The target is the molybdopterin synthase sulfur carrier subunit from Staphylococcus.

Target sequence: MQILYFAELKEILKKNTEIIEINDSISVKQLKETINAKYPEVSEKTYQIAVNEEFVQDNDTVKNMDIVALIPPVSGG

Starting antibody Fv, numbered sequentially along its heavy (H:) and light (L:) chains, whose prefixes distinguish its residues from the target's: VH: EVQLQESGPSLVKPSQTLSLTCSVTGDSIAIGFWSWIRKFPGNKLEYMGYIFIEDYTNYHPSLKSRISITRDTSKNQYYLQLNSVTTEDTATYYCARSSLSYWGQGTSVTVSS VL: DIVLTQSPATLSVTPGDSVSLSCRASQSVSDYLHWYQQKSHESPRLLIKYASTRLSGIPSRFSGSGSGTDFTLSINSVETEDFGMYFCQQSIGNSRTFGGGTKLEIK

Folding the sequences together gives this model.
Amino acid sequence: MQILYFAELKEILKKNTEIIEINDSISVKQLKETINAKYPEVSEKTYQIAVNEEFVQDNDTVKNMDIVALIPPVSGG
Amino acid sequence: EVQLQESGPSLVKPSQTLSLTCSVTGDSIAIGFWSWIRKFPGNKLEYMGYIFIEDYTNYHPSLKSRISITRDTSKNQYYLQLNSVTTEDTATYYCARSSLSYWGQGTSVTVSS
Amino acid sequence: DIVLTQSPATLSVTPGDSVSLSCRASQSVSDYLHWYQQKSHESPRLLIKYASTRLSGIPSRFSGSGSGTDFTLSINSVETEDFGMYFCQQSIGNSRTFGGGTKLEIK
């Protein structure tokens, strides 16, 4: 899957995008756990996830060919 | 309820820049994926691209050299610019929210001398 | 680009007939295939997403099937309001393309 980092995540991680390979599919919850384990510096951050241009919930599925955006909260909105 | 409305010129001369505005009500464009699609004479549809947060864009490969999608979140509007138009760019242009479940009415643009 | 080939180009039927519309992809799009209806002077309307998930408010006579490269939109007992253009669209990865359309018309 291709991950797109936005806002503070982009700043903290010093990257806009990353390829993470998965075996078939995982849950959104498992994706968050994977990111937090790989990057402890963002583990206490809150962010929403969009998959293929749709916002998703923790029990939704992410596939290896998906485009995944990590979006921290934006004030005022 | 989300509503989208296209506006702009109905006639553009070849080699000029086509500029269209999408005005959005019922939702903020600050978050979400906001798209442009066009329908050619003969009922062929082409996905042109989208804009997302931080002005992240994704464009159809055939249009990358000529297209620009921008936004103004204070006006809740996003824009299409298509440079160096030809008669092949004559189409009905739609703005749409991502997943393509909300579409504007469309605006007809003719490129002609 | 991923090419979507819709067939037939035109399908002439009597109300009450059941029909199937075909969409074939030049390479696998998994289940990232969506179906739209467009009537004259209207914007496209999303009917089916992800091959088989019918949107809320879409009549149950519409159904979708398929995966990979071969997809079908089925309309059981066509009603007069169903006549118009039908498009498939794929959304795998960063790619977005439409098929050429099938016109469903009264015989």

All structures and binding outcomes here are predicted, not measured.

Q: What comes of swapping H:glycine 32 to glutamine and L:asparagine 94 to tyrosine?

A: Predicted affinity increases greatly. H:Gln32 rests against Phe55, which glycine only grazed. L:Tyr94 keeps the asparagine's contact with Ile67 and also reaches Gln2, lying against it and forming a hydrogen bond. H:Phe52 trades Ala69 for Phe55. Both larger side chains plausibly fill unused space, though their contributions cannot be separated. This becomes the working design.

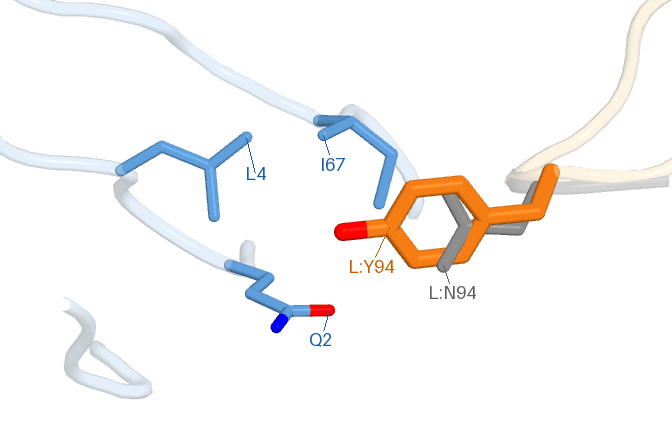
L:Asn94 to tyrosine near Gln2, Leu4 and Ile67, with the old side chain gray, the new one orange and the target blue. Here and below, any dashes link polar atoms that lie close in one sampled model; some don't hold up in repeat predictions, and the text doesn't count them.

Q: How about H:isoleucine 31 to glutamine with H:glutamate 54 to arginine?

A: The design ranks far lower. H:Gln31 contacts Val74 instead of Phe55. H:Glu54 had a salt bridge to Lys10 and a hydrogen bond to the Ala7 backbone, and arginine loses both. A positive charge probably sits poorly near that lysine.

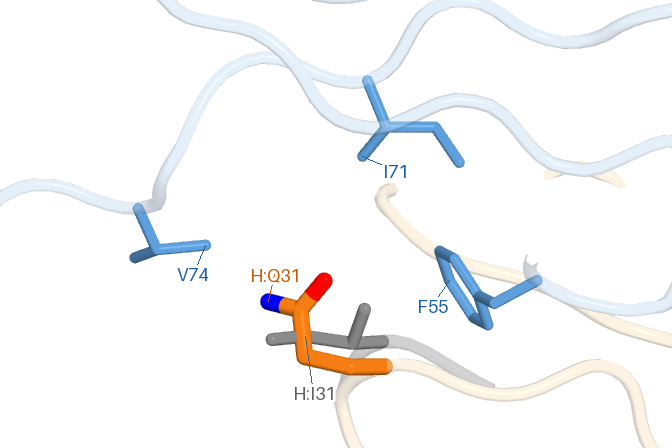
H:Ile31 to glutamine, with Phe55, Ile71 and Val74.

Q: What if H:glutamate 54 goes to aspartate, and H:serine 98 and H:serine 99 both to glycine?

A: The combination is predicted to be harmless, with no clear gain. H:Asp54 preserves the bonds to Ala7 and Lys10 and leans on Phe6, so a shorter acid seems to serve. H:Gly98 loosens the contact with Glu53, while L:Tyr32 and L:Tyr50 gain hydrogen bonds to the Asp66 backbone and Asn52, respectively. The working design is unchanged.

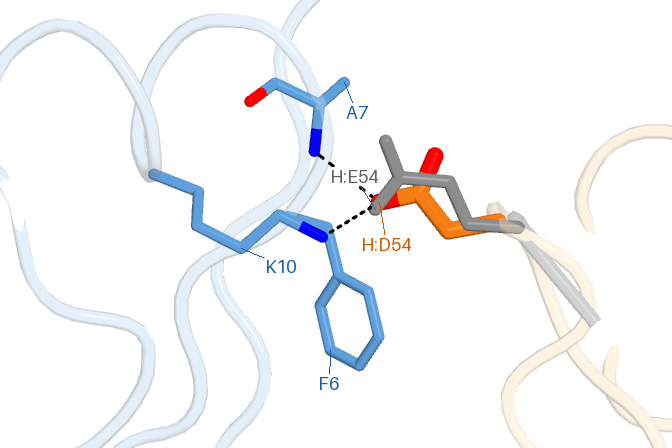
H:Glu54 to aspartate, with Phe6, Ala7 and Lys10.

Q: What follows from H:phenylalanine 52 to isoleucine, plus L:tyrosine 32 and L:arginine 96 each to histidine?

A: Predicted affinity decreases sharply. H:Phe52 spanned Phe6, Phe55 and Ile71, but isoleucine reaches only Phe6. L:His32 still bonds to Asp66, exchanging Lys63 for Asn52. L:His96 replaces the salt bridge to Glu53 with a hydrogen bond. Both hydrophobic coverage and charge pairing shrink, and either could matter.

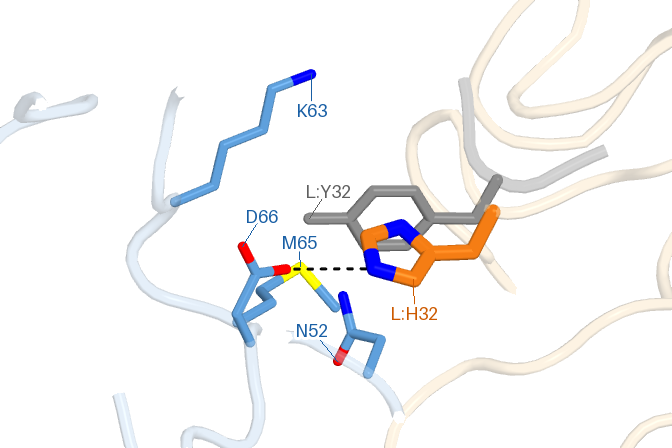
L:Tyr32 to histidine, with Asn52, Lys63, Met65 and Asp66.

Q: And H:phenylalanine 52 to isoleucine and L:tyrosine 32 to histidine, this time with L:aspartate 31 to tyrosine?

A: This also ranks much lower, and no reliable binding arrangement emerges. The swaps remove the acid that paired with Lys63 and alter two aromatic contacts, but the new interactions are unknown.

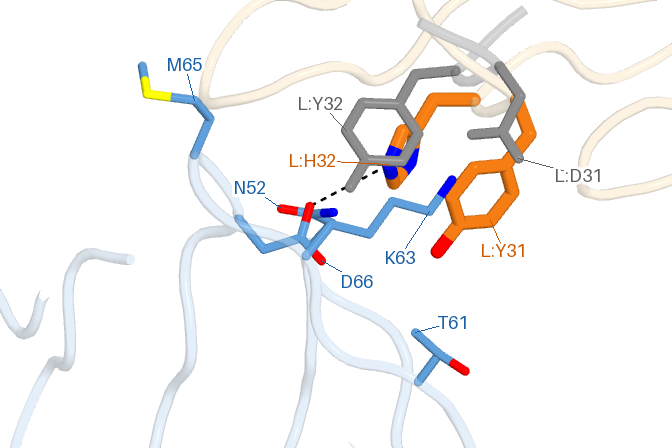
L:Tyr32 to histidine and L:Asp31 to tyrosine, with Asn52, Lys63 and Asp66.

Q: How do L:tyrosine 32 to histidine, L:tyrosine 94 to glycine and L:arginine 96 to proline fare?

A: The predicted effect is negative. L:His32 only skims its neighbors. L:Gly94 gives up Gln2 and Ile67 for a backbone hydrogen bond to Asn52, and L:Pro96 cannot pair with Glu53. The L:Asp31 salt bridge to Lys63 also disappears, suggesting a broadly loosened light chain.

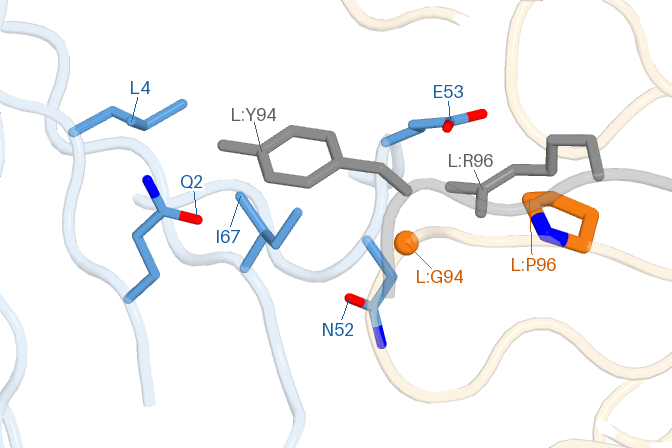
L:Tyr94 to glycine and L:Arg96 to proline, with Gln2, Asn52, Glu53 and Ile67.

Q: What happens with H:phenylalanine 33 to leucine, H:serine 98 to lysine and L:arginine 96 to phenylalanine?

A: They are predicted to be very harmful, leaving the antibody's placement uncertain. All three original residues contacted Glu53, and H:Phe33 also covered Ala50. The new lysine could in principle replace the arginine's charge, but nothing shows that it does.

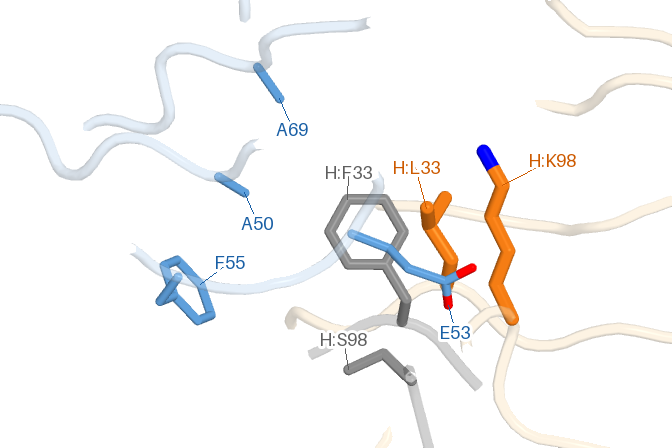
H:Phe33 to leucine and H:Ser98 to lysine, with Ala50, Glu53 and Phe55.

Q: What about H:phenylalanine 33 to arginine, L:serine 30 to tyrosine and L:glycine 93 to tryptophan?

A: The ranking falls steeply. H:Arg33 forms a salt bridge with Glu53, and both new rings reach Met65, with L:Trp93 also meeting Gln2 and Ile67. However, position 33 leaves Ala50, and H:Gln32 and H:Phe52 both leave Phe55. The added contacts may not repay the lost hydrophobic fit.

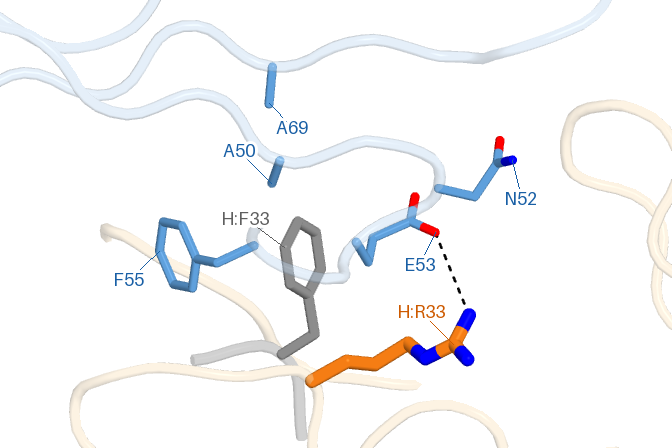
H:Phe33 to arginine, with Ala50, Glu53 and Phe55.

Q: What is the effect of H:isoleucine 31 to phenylalanine and H:tyrosine 56 to glutamine?

A: Predicted affinity decreases greatly. H:Phe31 lies on Val74 rather than Phe55, which H:Phe52 also loses. H:Tyr56 covered Leu4 and Phe6, whereas glutamine retains only Phe6. A flexible polar side chain is probably a poorer cover for this nonpolar strand.

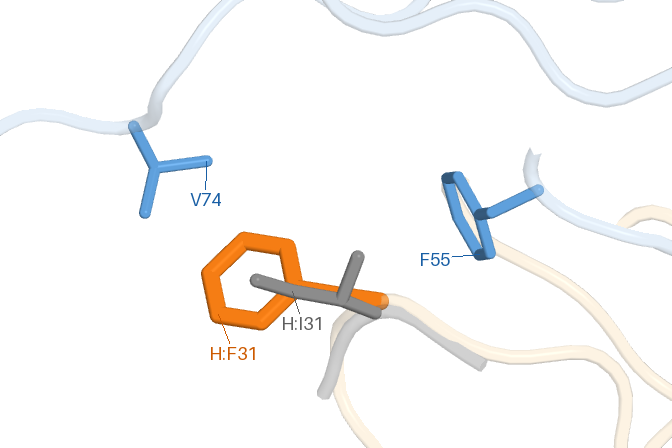
H:Ile31 to phenylalanine, with Phe55 and Val74.

Q: Where do H:tyrosine 56 to asparagine and L:tyrosine 32 to phenylalanine lead?

A: The design ranks far lower, without a dependable model of the complex. One swap removes the ring over Leu4 and Phe6, and the other removes the hydroxyl that presumably bonded to Asp66. Either could be responsible.

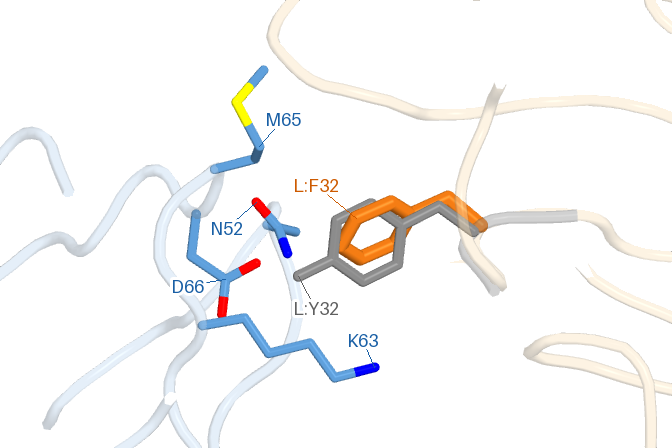
L:Tyr32 to phenylalanine, with Asn52, Lys63, Met65 and Asp66.

Q: How does H:serine 99 to phenylalanine do alongside L:serine 30 to methionine?

A: The predicted effect is neutral. Both serines were marginal to the interface. H:Phe99 now meets the target's Glu54 and L:Met30 meets Met65, so there seems to be room for bulk but little reward. Neither swap is kept.

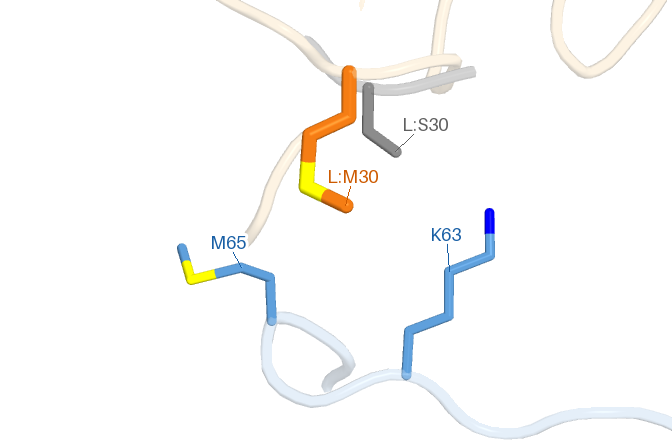
L:Ser30 to methionine, with Lys63 and Met65.

Q: What results from H:phenylalanine 33 to asparagine, H:tyrosine 56 to phenylalanine and H:serine 99 to glycine?

A: The set is predicted to be strongly harmful. H:Asn33 keeps Glu53 but loses Ala50, and H:Phe56 keeps Leu4 but loses Phe6. H:Phe52 leaves Phe55, and L:Lys49 loses its salt bridge to the target's Glu54. H:Gly99 was tolerated in an earlier combination, which casts suspicion on the other two swaps.

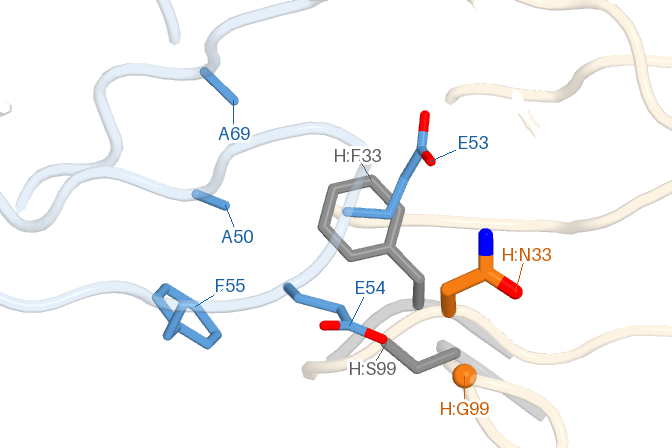
H:Phe33 to asparagine and H:Ser99 to glycine, with the target's Ala50, Glu53, Glu54 and Phe55.

Q: What about H:glutamate 54 to aspartate, H:asparagine 58 to valine and H:serine 98 to glycine?

A: Predicted affinity increases. H:Asp54 again holds Ala7 and Lys10 while adding Phe6, and H:Gly98 eases away from Glu53. The earlier neutral design shared these two swaps but had H:Gly99 and lacked H:Val58. Neither residue at position 58 touches the target consistently, so contacts do not explain the difference. All three swaps join the working design.

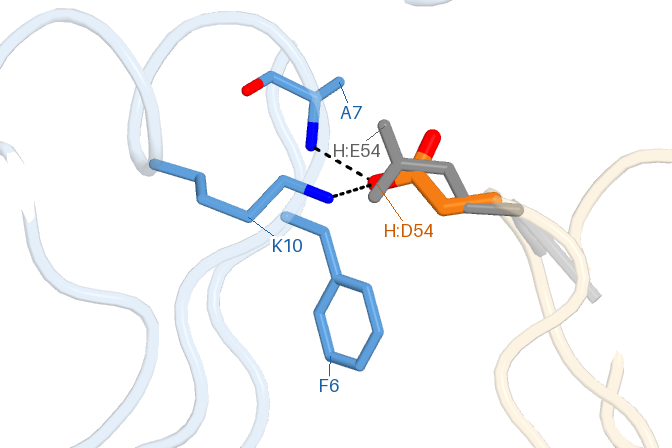
H:Glu54 to aspartate, with Phe6, Ala7 and Lys10.

Q: What if H:glycine 98 returns to serine, with L:aspartate 31 to glycine and L:tyrosine 50 to threonine?

A: The predicted effect is strongly negative. H:Ser98 hydrogen-bonds to the Glu53 backbone, but L:Gly31 forfeits the Lys63 salt bridge and L:Thr50 the hydrogen bond to Asn52. L:Tyr32 also slips off Lys63, and H:Ile53 off Ile71. Since earlier working designs carried that serine, the light-chain swaps are the likelier cause.

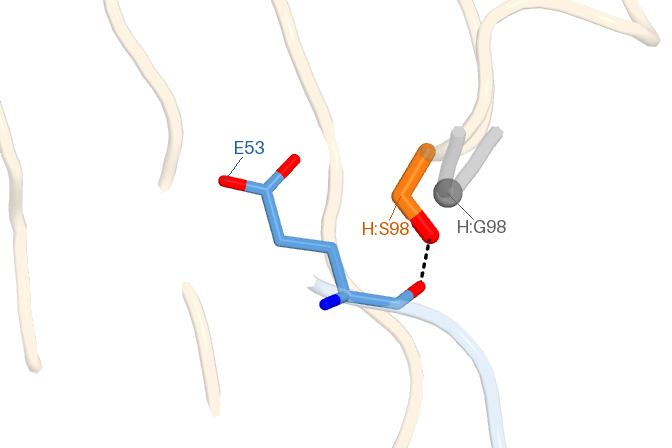
H:Gly98 to serine, with Glu53.

Q: How do H:tyrosine 56 to proline, L:tyrosine 94 to glutamate and L:arginine 96 to serine compare?

A: They rank far lower, and the binding geometry is unresolved. Gone are the rings over Leu4, Phe6 and Ile67, along with the charge partner of Glu53. Proline might also distort its loop.

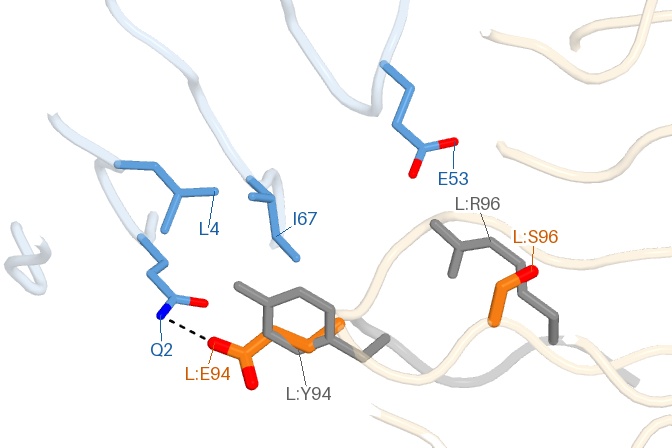
L:Tyr94 to glutamate and L:Arg96 to serine, with Gln2, Leu4, Glu53 and Ile67.

Q: What comes of H:tyrosine 56 to valine, H:glycine 98 to histidine and L:aspartate 31 to tryptophan?

A: Predicted affinity decreases markedly, with no trustworthy placement to inspect. Valine may be too short to span Leu4 and Phe6, histidine may crowd Glu53, and tryptophan cannot form a salt bridge with Lys63.

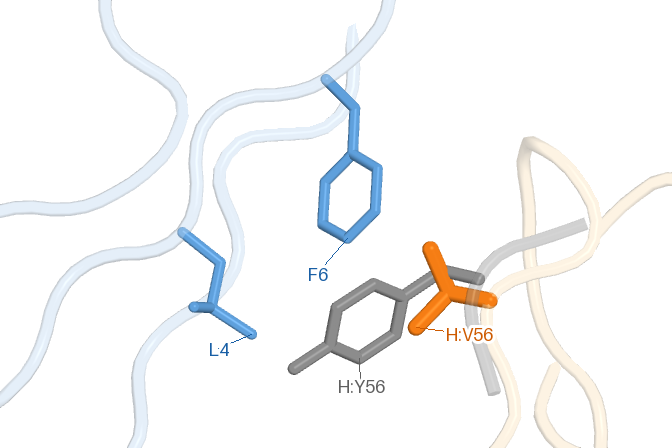
H:Tyr56 to valine, with Leu4 and Phe6.

The best design carries H:Gln32, H:Asp54, H:Val58, H:Gly98 and L:Tyr94. It ranks far above the start, and its predicted interface is moderately confident.

Final sequence: VH: EVQLQESGPSLVKPSQTLSLTCSVTGDSIAIQFWSWIRKFPGNKLEYMGYIFIDDYTVYHPSLKSRISITRDTSKNQYYLQLNSVTTEDTATYYCARGSLSYWGQGTSVTVSS VL: DIVLTQSPATLSVTPGDSVSLSCRASQSVSDYLHWYQQKSHESPRLLIKYASTRLSGIPSRFSGSGSGTDFTLSINSVETEDFGMYFCQQSIGYSRTFGGGTKLEIK

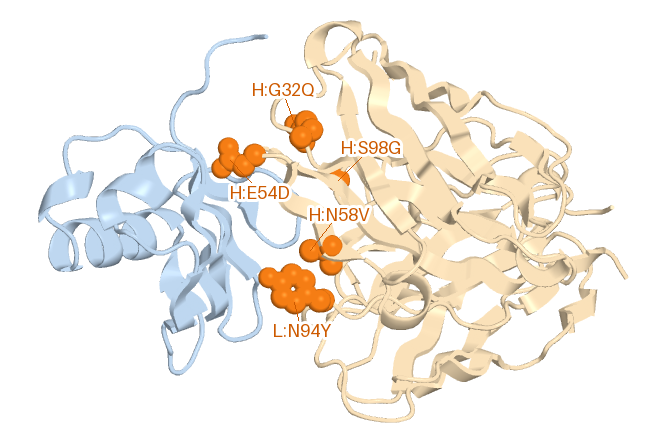
The final complex, with the target pale blue, the binder pale orange and side chains that differ from the start as orange spheres.

Q: What does this target want from a binder?

A: The predictions favor aromatic and nonpolar cover for its exposed strands and nearby Phe55: H:Phe33 on Ala50, H:Phe52 across Phe6, Phe55 and Ile71, H:Ile53 on Phe6 and Ile71, and H:Tyr56 over Leu4 and Phe6. H:Gln32 against Phe55 and L:Tyr94 against Gln2 and Ile67 extend that surface.

They also favor matched charges, with an acid at H:54 for Lys10, L:Asp31 for Lys63, L:Arg96 for Glu53 and L:Lys49 for the target's Glu54. L:Tyr32 and L:Tyr50 supply hydrogen bonds to Asp66 and Asn52. Small residues suffice at H:98, and extra bulk at H:99 and L:30 brings no predicted gain.

The predictions argue against replacing the contacting rings, placing a positive charge near Lys10, or trading established salt bridges and hydrophobic cover for new contacts elsewhere. Because every design combines swaps, these preferences are inferred from patterns across designs.